# Designing a minibinder against Cse2/CasB

The target is the type I-E CRISPR-associated protein Cse2/CasB from Bacillota.

Target sequence: MARLARLLESDSFPTGERARLKRLRPTAPPPLSFYRFALKYLPEDWDRHLERQRDWITIVAGMAIMSPFIHDPKSPLGTVLGQERYSEARLERLLAAEGDVLRTLALRVCRFLAAKGRAFNWPDMASLLLSRGDPRRQAQERIARDYYRQIELAEIQDKAQ

Starting binder sequence: STKAEKKKRAREILAALWSGELDAAEARRQLRKLGLKPLSFEYVVVLALIQYIEAGFNPSDEAAADAFKRDYARFAAEMEEDEDEDEDEDED

Predicted starting complex, target first:
Amino acid sequence: MARLARLLESDSFPTGERARLKRLRPTAPPPLSFYRFALKYLPEDWDRHLERQRDWITIVAGMAIMSPFIHDPKSPLGTVLGQERYSEARLERLLAAEGDVLRTLALRVCRFLAAKGRAFNWPDMASLLLSRGDPRRQAQERIARDYYRQIELAEIQDKAQ
Amino acid sequence: STKAEKKKRAREILAALWSGELDAAEARRQLRKLGLKPLSFEYVVVLALIQYIEAGFNPSDEAAADAFKRDYARFAAEMEEDEDEDEDEDED
Repeated sequence: MARLARLLESDSFPTGERARLKRLRPTAPPPLSFYRFALKYLPEDWDRHLERQRDWITIVAGMAIMSPFIHDPKSPLGTVLGQERYSEARLERLLAAEGDVLRTLALRVCRFLAAKGRAFNWPDMASLLLSRGDPRRQAQERIARDYYRQIELAEIQDKAQ
Repeated sequence: STKAEKKKRAREILAALWSGELDAAEARRQLRKLGLKPLSFEYVVVLALIQYIEAGFNPSDEAAADAFKRDYARFAAEMEEDEDEDEDEDED
């Protein structure tokens, strides 16, 4: 995650290529230029299954959307969403989603945070997309816990005024 | 040269995939045997078409075929700019 984020944040990364990555859609076949990018920069098993391929398309597109503020290992995804007042209803839909719905909602989160200029710990999003079973459930629980902690803090502060 | 022969064979695989004369599984086996550089134009194009076909791409669908042809032309132009630096490695 960190190496891929550094690549896409770099001033030396071609602006035209970044713009094309921003427009990737996980539900459509990727362009030929993406296959070259993936062979160069993604893990060997990025396309082992169609679902994994779609997950990696989502990760790359999401990072490109967020450039130049992509990855911050000290800012958990749930914490950033809580601080930026991402709606509780939208969070619940995100954490309950699977497949292409999850991929679509993940990209919407990336657009929301990009508009705020907020980076986050990308392993949190990658675990949500790439993991299955208990590891995914653990990622969902962590994101929710961090989010609601921030919502509680904000309510306490509002009441103290 | 061997490089030119590998590229010609890759284009033959591509044409056979496109016409339906060669299935994706056999094309993947033949591509692997060629020993092309994985980031070369021909390798990327053949591999991508294999995966498109496995995902349901149909060359007989005119809209899908036209979209692929436009992408192919764009990718070819991009690779010509990049390959200017790489061509010297294999001409010895």

All structures and effects described here are computer predictions, and none has been confirmed by experiment.

## Helix 4 and the loop before helix 3

Variant 1, p.Phe75Val/p.Met79Tyr, is predicted to weaken binding greatly. In the starting design, binder Phe75 lies against target Leu32, Ser33 and Arg36, and binder Met79 touches the same arginine. The variant has no reliable placement on the target. Valine is much shorter than phenylalanine and probably cannot cover this patch, although the tyrosine may share the blame. The starting design remains the current lead.

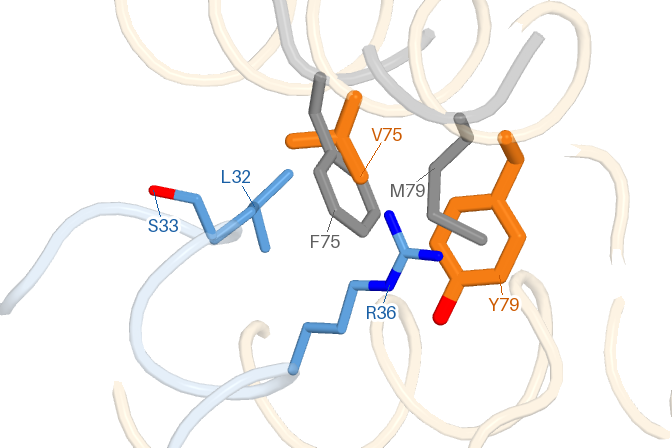
The p.Phe75Val/p.Met79Tyr replacements beside target Leu32, Ser33 and Arg36, with old side chains in gray, new ones in orange and target residues in blue. In every panel, a dashed line is a polar contact in that particular model; the text follows the consensus of the predictions, so the two can differ.

Variant 2, p.Leu39Thr/p.Glu78Leu, gives a predicted gain. Binder Leu39, in a loop, touched target Leu39 and Lys40. The smaller threonine keeps the lysine contact, and neighboring binder Pro38 now meets the target's leucine. On helix 4, Glu78 formed a salt bridge with target Arg20, whereas Leu78 rests against it. Arginine has a hydrocarbon stem beneath its charged tip, so a nonpolar partner can suit it. Either replacement could supply the gain, and both pass into the new lead.

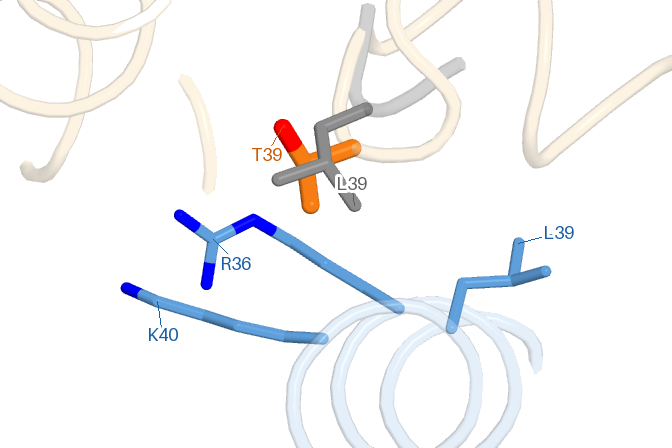
The p.Leu39Thr replacement near target Arg36, Leu39 and Lys40.

Variant 3, p.Tyr52Trp/p.Asp71Lys/p.Phe75Tyr, ranks far worse than the current lead. Tyr52, on binder helix 3, touched target Pro29 and Tyr35 and hydrogen-bonded to the backbone of Pro30. Binder Asp71 sat against target Pro31 and Leu32, hydrogen-bonding to the leucine's backbone. No dependable complex is predicted after the change. Lysine cannot accept a hydrogen bond as aspartate does, and the enlarged aromatic side chains may crowd the surface, but these effects cannot be separated.

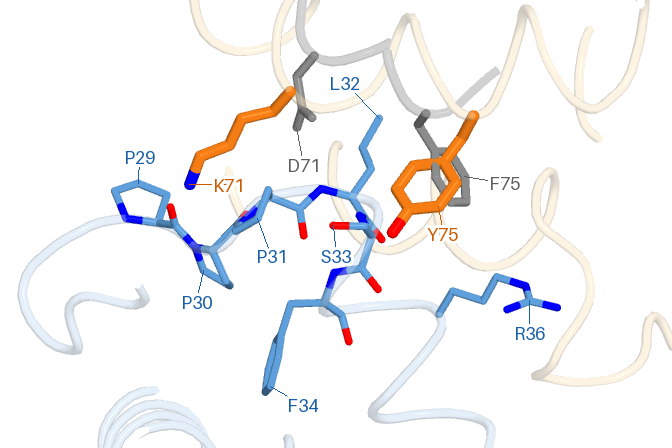
The p.Phe75Tyr and p.Asp71Lys replacements, laid onto the earlier design's pose near target Pro31, Leu32, Ser33 and Arg36.

Variant 4, p.Phe68Met/p.Asp82Trp/p.Glu85Gln, brings a large predicted loss. In the lead, binder Phe68 grazes target Leu32, binder Asp82 forms a salt bridge with target Arg36, and binder Glu85 has no lasting partner. The variant's position on the target is uncertain. Together the replacements remove negative charge from a stretch near the arginine and add a bulky ring, either of which may be costly.

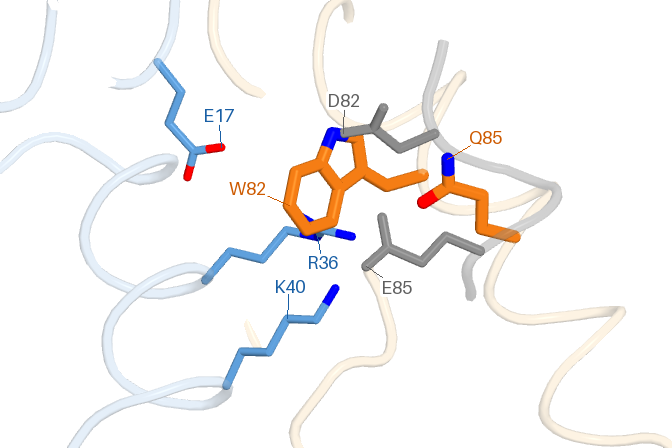
The p.Asp82Trp and p.Glu85Gln replacements, superimposed on the earlier pose with target Glu17, Arg36 and Lys40.

## Around target Tyr35, Arg20 and Arg36

With variant 5, p.Ala48Asp/p.Asp86Glu, the design becomes a much poorer predicted binder. Ala48, on binder helix 3, fitted against target Tyr35, while Asp86 in the binder's tail paired with target Arg36. The variant cannot be placed with confidence. Glutamate preserves the tail's charge, so the likelier problem is Asp48, which puts a carboxylate where a methyl group met an aromatic ring. Burying an unpaired charge is generally expensive.

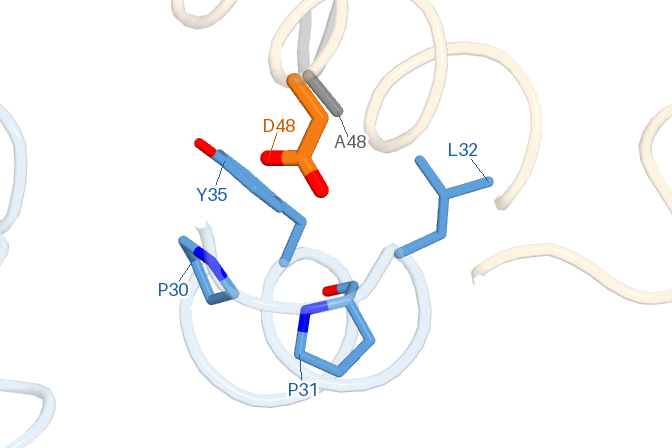
The p.Ala48Asp replacement, overlaid on the earlier pose beside target Pro31, Leu32 and Tyr35.

Variant 6, p.Pro38His/p.Leu78Tyr, ranks worse. Binder Pro38 rested on target Leu39, which the histidine only brushes. Binder Tyr78 gives up the leucine's contact with target Arg20 and instead hydrogen-bonds to target Glu17. The new polar interaction apparently fails to repay the packing lost at the two sites, and the lead is unchanged.

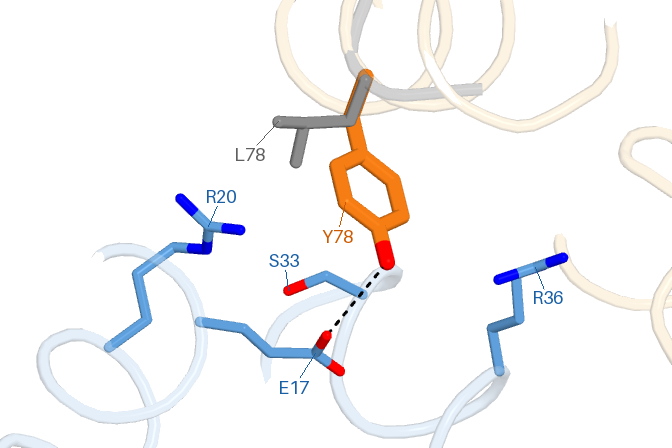
The p.Leu78Tyr replacement among target Glu17, Arg20, Ser33 and Arg36.

Variant 7, p.Phe75Met/p.Met79Gln, is predicted to weaken binding sharply. The lead's phenylalanine spans target Leu32, Ser33 and Arg36, with its methionine also on Arg36, but the variant finds no convincing pose. Methionine is hydrophobic yet lacks a broad, rigid face, and glutamine makes the neighboring site more polar. Valine, tyrosine and methionine at binder position 75 have all accompanied large losses, suggesting a close fit for phenylalanine, though none was tried alone.

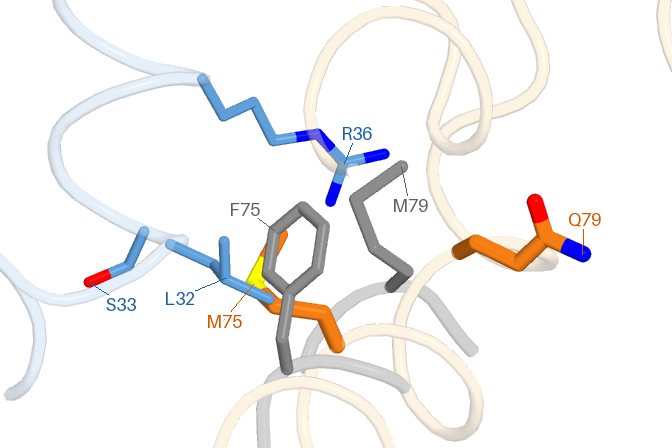
The p.Phe75Met/p.Met79Gln replacements with target Leu32, Ser33 and Arg36.

For variant 8, p.Tyr72Asp/p.Asp86Asn, the result is a large predicted loss. Binder position 72 only skims target Leu32 before and after, while neutral Asn86 loses the aspartate's salt bridge to target Arg36. The whole binder shifts. Its Trp18 reaches target Pro29 and its Phe41 reaches target Leu32 and Tyr35, but its Pro38, Thr39 and Tyr43 leave the patch formed by target Leu39 and Lys40. Losing the salt bridge or adding charge near Leu32 could drive this movement. New contacts need not mean a better interface.

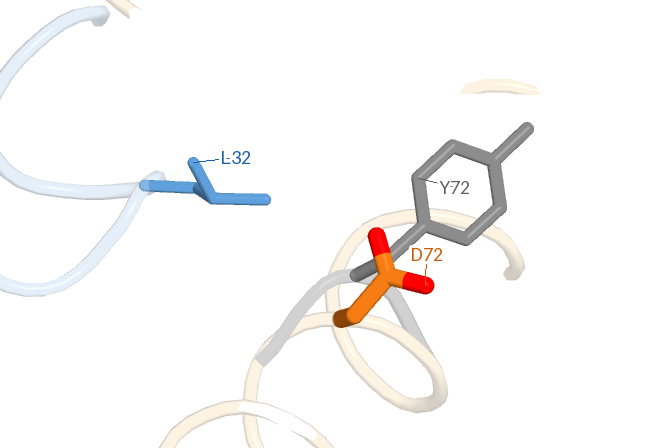
The p.Tyr72Asp replacement next to target Leu32.

## Helix 3 and the binder's outlying positions

Variant 9, p.Ala48Leu/p.Gln51Leu/p.Glu89Lys, ranks far below the current lead. Binder Ala48 and Gln51 both lay against target Tyr35, and the glutamine hydrogen-bonded to target Tyr35, Asp47 and Gln53. Binder Glu89, in the tail, made no persistent contact. The variant yields no trustworthy complex. Leucine cannot make the glutamine's hydrogen bonds, and at position 48 it may simply be too large. Like the earlier aspartate, it suggests little room beyond alanine there.

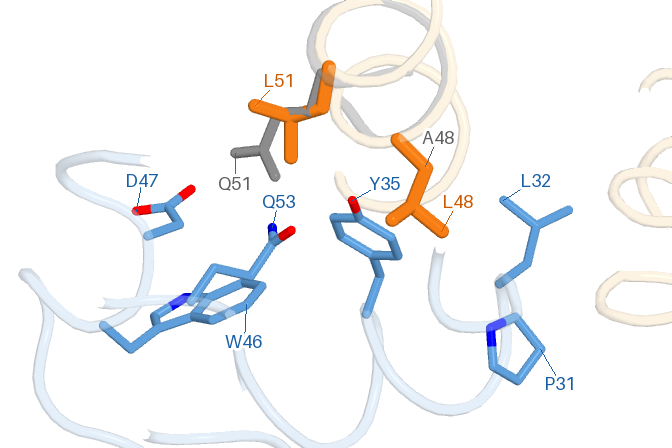
The p.Gln51Leu and p.Ala48Leu replacements, laid onto the earlier pose near target Leu32, Tyr35, Asp47 and Gln53.

Variant 10, p.Leu47Phe/p.Gln51Val/p.Phe57Tyr, is a better predicted binder. Binder Leu47 reached only target Leu39, whereas Phe47 extends across target Tyr35, Leu39, Trp46 and Asp47. Binder Val51 stays against target Tyr35 without the glutamine's hydrogen bonds, showing that these are dispensable in this setting. Binder position 57 remains out of steady contact. Elsewhere, Arg28 on binder helix 2 gains a salt bridge to target Asp47, while binder Pro38 loses its contact and binder Asp82 its salt bridge. The ring's wider coverage of a largely hydrophobic patch plausibly explains the gain, but all three replacements enter the lead together.

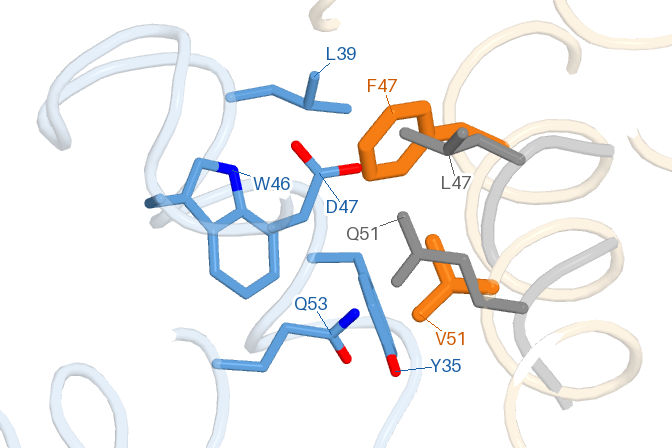
The p.Gln51Val and p.Leu47Phe replacements with target Tyr35, Leu39, Trp46, Asp47 and Gln53.

Variant 11, p.Ala4Arg/p.Phe41Pro/p.Ala77Glu, produces a large predicted loss. These positions, on binder helices 1, 3 and 4, have no steady target contact before or after, and the only addition is binder Tyr72 settling against target Leu32. The contacts do not explain the result. One possibility is that proline, which lacks a backbone amide hydrogen, disturbs the start of helix 3.

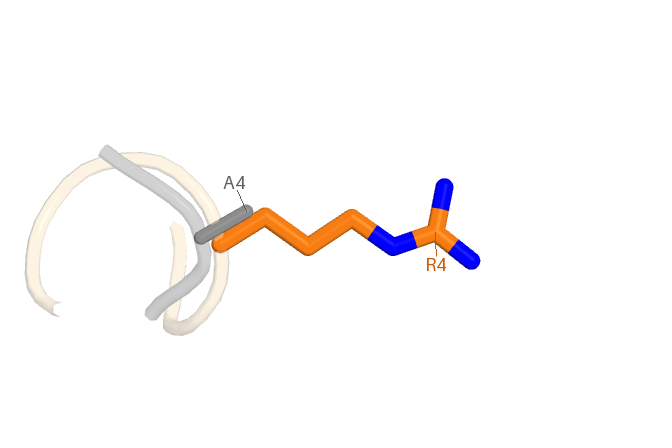
The p.Ala4Arg replacement, with no target residue near enough to be drawn.

## The patch around target Trp46 and Asp47

Variant 12, p.Phe47Leu/p.Asp71Asn/p.Leu78Glu, is predicted to bind much more weakly. It removes the binder's ring from target Tyr35, Leu39, Trp46 and Asp47, neutralizes the aspartate that bonds to the backbone of target Leu32, and restores glutamate opposite target Arg20. No reliable pose results. Leu47 and Glu78 were both compatible with a defined complex in the starting design, which casts suspicion on Asn71, although the surrounding residues have since changed.

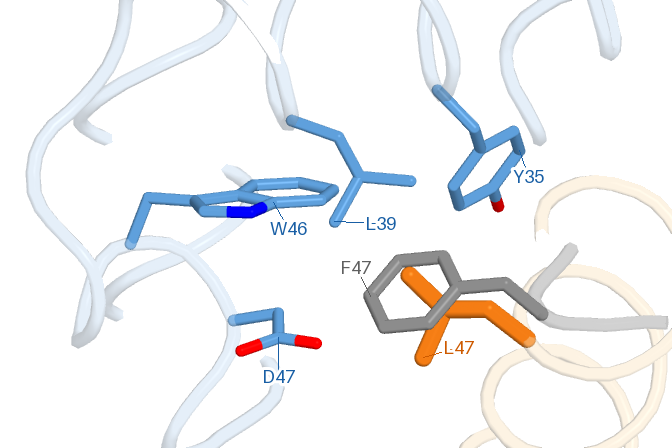
The p.Phe47Leu replacement beside target Tyr35, Leu39, Trp46 and Asp47.

Variant 13, p.Phe47Tyr/p.Tyr52Leu/p.Tyr72Gln, is predicted to strengthen binding. Binder Tyr47 keeps the ring contacts with target Tyr35, Leu39 and Trp46 and adds hydrogen bonds to target Trp46 and Asp47. Binder Leu52 still touches target Pro29 but gives up Tyr35 and the hydrogen bond to Pro30. Binder Gln72, like the tyrosine before it, only grazes target Leu32. Binder Val51 now meets target Asp47, and binder Phe68 sits against target Leu32. Adding a hydroxyl while preserving the ring is an appealing explanation, though it is not isolated. This variant becomes the current lead.

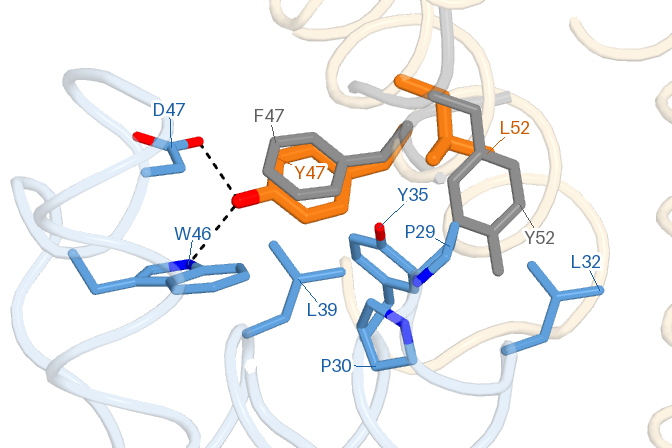
The p.Phe47Tyr and p.Tyr52Leu replacements with target Pro29, Pro30, Tyr35, Leu39, Trp46 and Asp47.

Variant 14, p.Tyr47His/p.Met79Tyr, ranks much worse. Binder His47 still touches target Leu39 and hydrogen-bonds to target Asp47, but loses Tyr35 and Trp46. The salt bridge from binder Arg28 to target Asp47 also disappears. Binder Tyr79 lies against target Arg36 as methionine did, so the visible damage centers on position 47, where a smaller, more polar ring seems unable to span the patch.

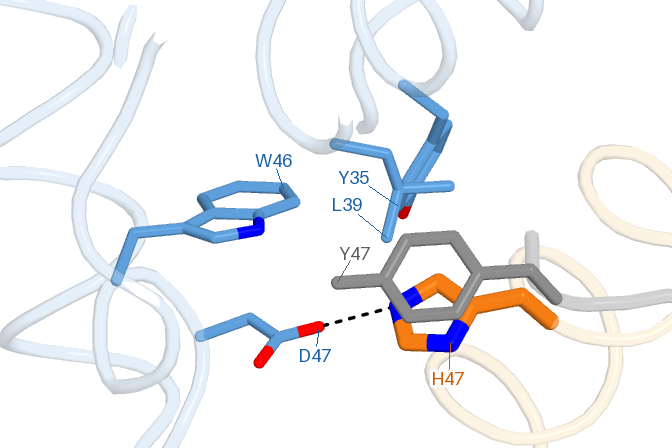
The p.Tyr47His replacement near target Tyr35, Leu39, Trp46 and Asp47.

A large predicted loss follows from variant 15, p.Tyr47Leu/p.Tyr57Phe/p.Gln72Glu. Of the tyrosine's partners, binder Leu47 keeps only target Leu39 and makes no hydrogen bonds, and binder Val51 separates from target Asp47. Binder position 57 still has no steady partner, and position 72 still skims target Leu32. Hydrophobicity alone appears insufficient at position 47, though the new charge at 72 may contribute, as it may have with aspartate.

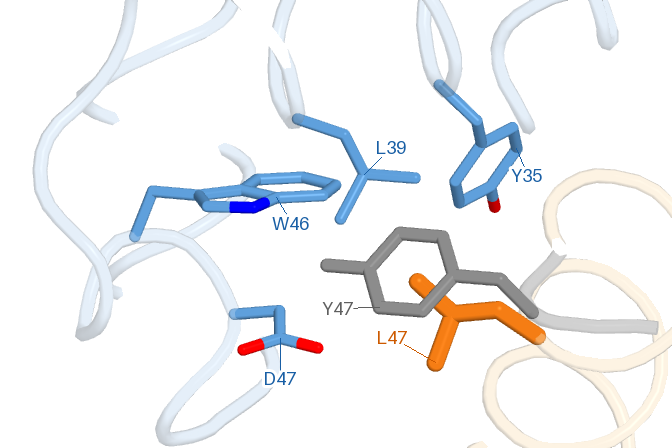
The p.Tyr47Leu replacement with target Tyr35, Leu39, Trp46 and Asp47.

Variant 16, p.Tyr47Ile/p.Leu78Gln/p.Glu83Ser, is a far poorer predicted binder. Binder Ile47 loses the tyrosine's packing and hydrogen bonds, scarcely reaching even target Leu39, and binder Val51 again leaves target Asp47. Binder Gln78 stays against target Arg20, but Ser83 forfeits the salt bridge that binder Glu83 made with target Arg36. Both the shortened reach on helix 3 and the missing tail charge probably matter.

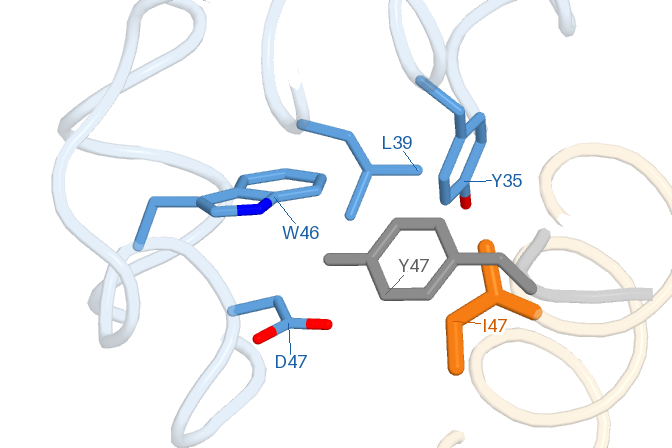
The p.Tyr47Ile replacement beside target Tyr35, Leu39, Trp46 and Asp47.

## The complete interface

The best design overall is variant 13, which ranks far better than the start and has a confidently predicted interface. Relative to the start, it carries p.Leu39Thr/p.Leu47Tyr/p.Gln51Val/p.Tyr52Leu/p.Phe57Tyr/p.Tyr72Gln/p.Glu78Leu.

Final binder sequence: STKAEKKKRAREILAALWSGELDAAEARRQLRKLGLKPTSFEYVVVYALIVLIEAGYNPSDEAAADAFKRDQARFAALMEEDEDEDEDEDED

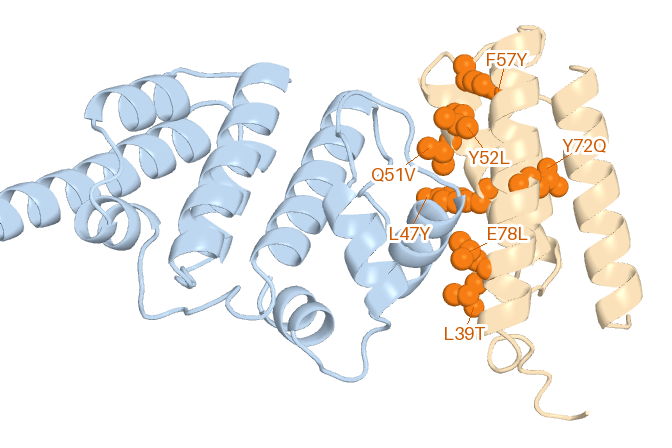
The whole final complex, with the target in pale blue, the binder in pale orange and side chains that differ from the start as orange spheres.

Since replacements always came in groups, the preferences at individual positions are inferences. On binder helix 3, the predictions favor a large aromatic residue at 47, especially tyrosine, which covers target Tyr35, Leu39 and Trp46 while hydrogen-bonding to Trp46 and Asp47. They favor a small Ala48 against target Leu32 and Tyr35, and accept compact nonpolar residues at 51 and 52, facing target Tyr35 and Pro29 respectively. Binder Tyr43 and Val44 extend this packing, Thr39 meets target Arg36 and Lys40, and Arg28 pairs with target Asp47, though of these only position 39 was varied.

On binder helix 4, the predictions favor Asp71 at the backbone of target Leu32, Phe75 across target Leu32, Ser33 and Arg36, and nonpolar Leu78 and Met79 against target Arg20 and Arg36. Acidic tail residues, here Glu83 and Asp86, complement the charge of target Arg36. They disfavor smaller side chains at binder position 47, bulk or charge at 48, negative charge at 72, replacement of Asp71 or Phe75, removal of the tail's salt bridges, and possibly proline at 41.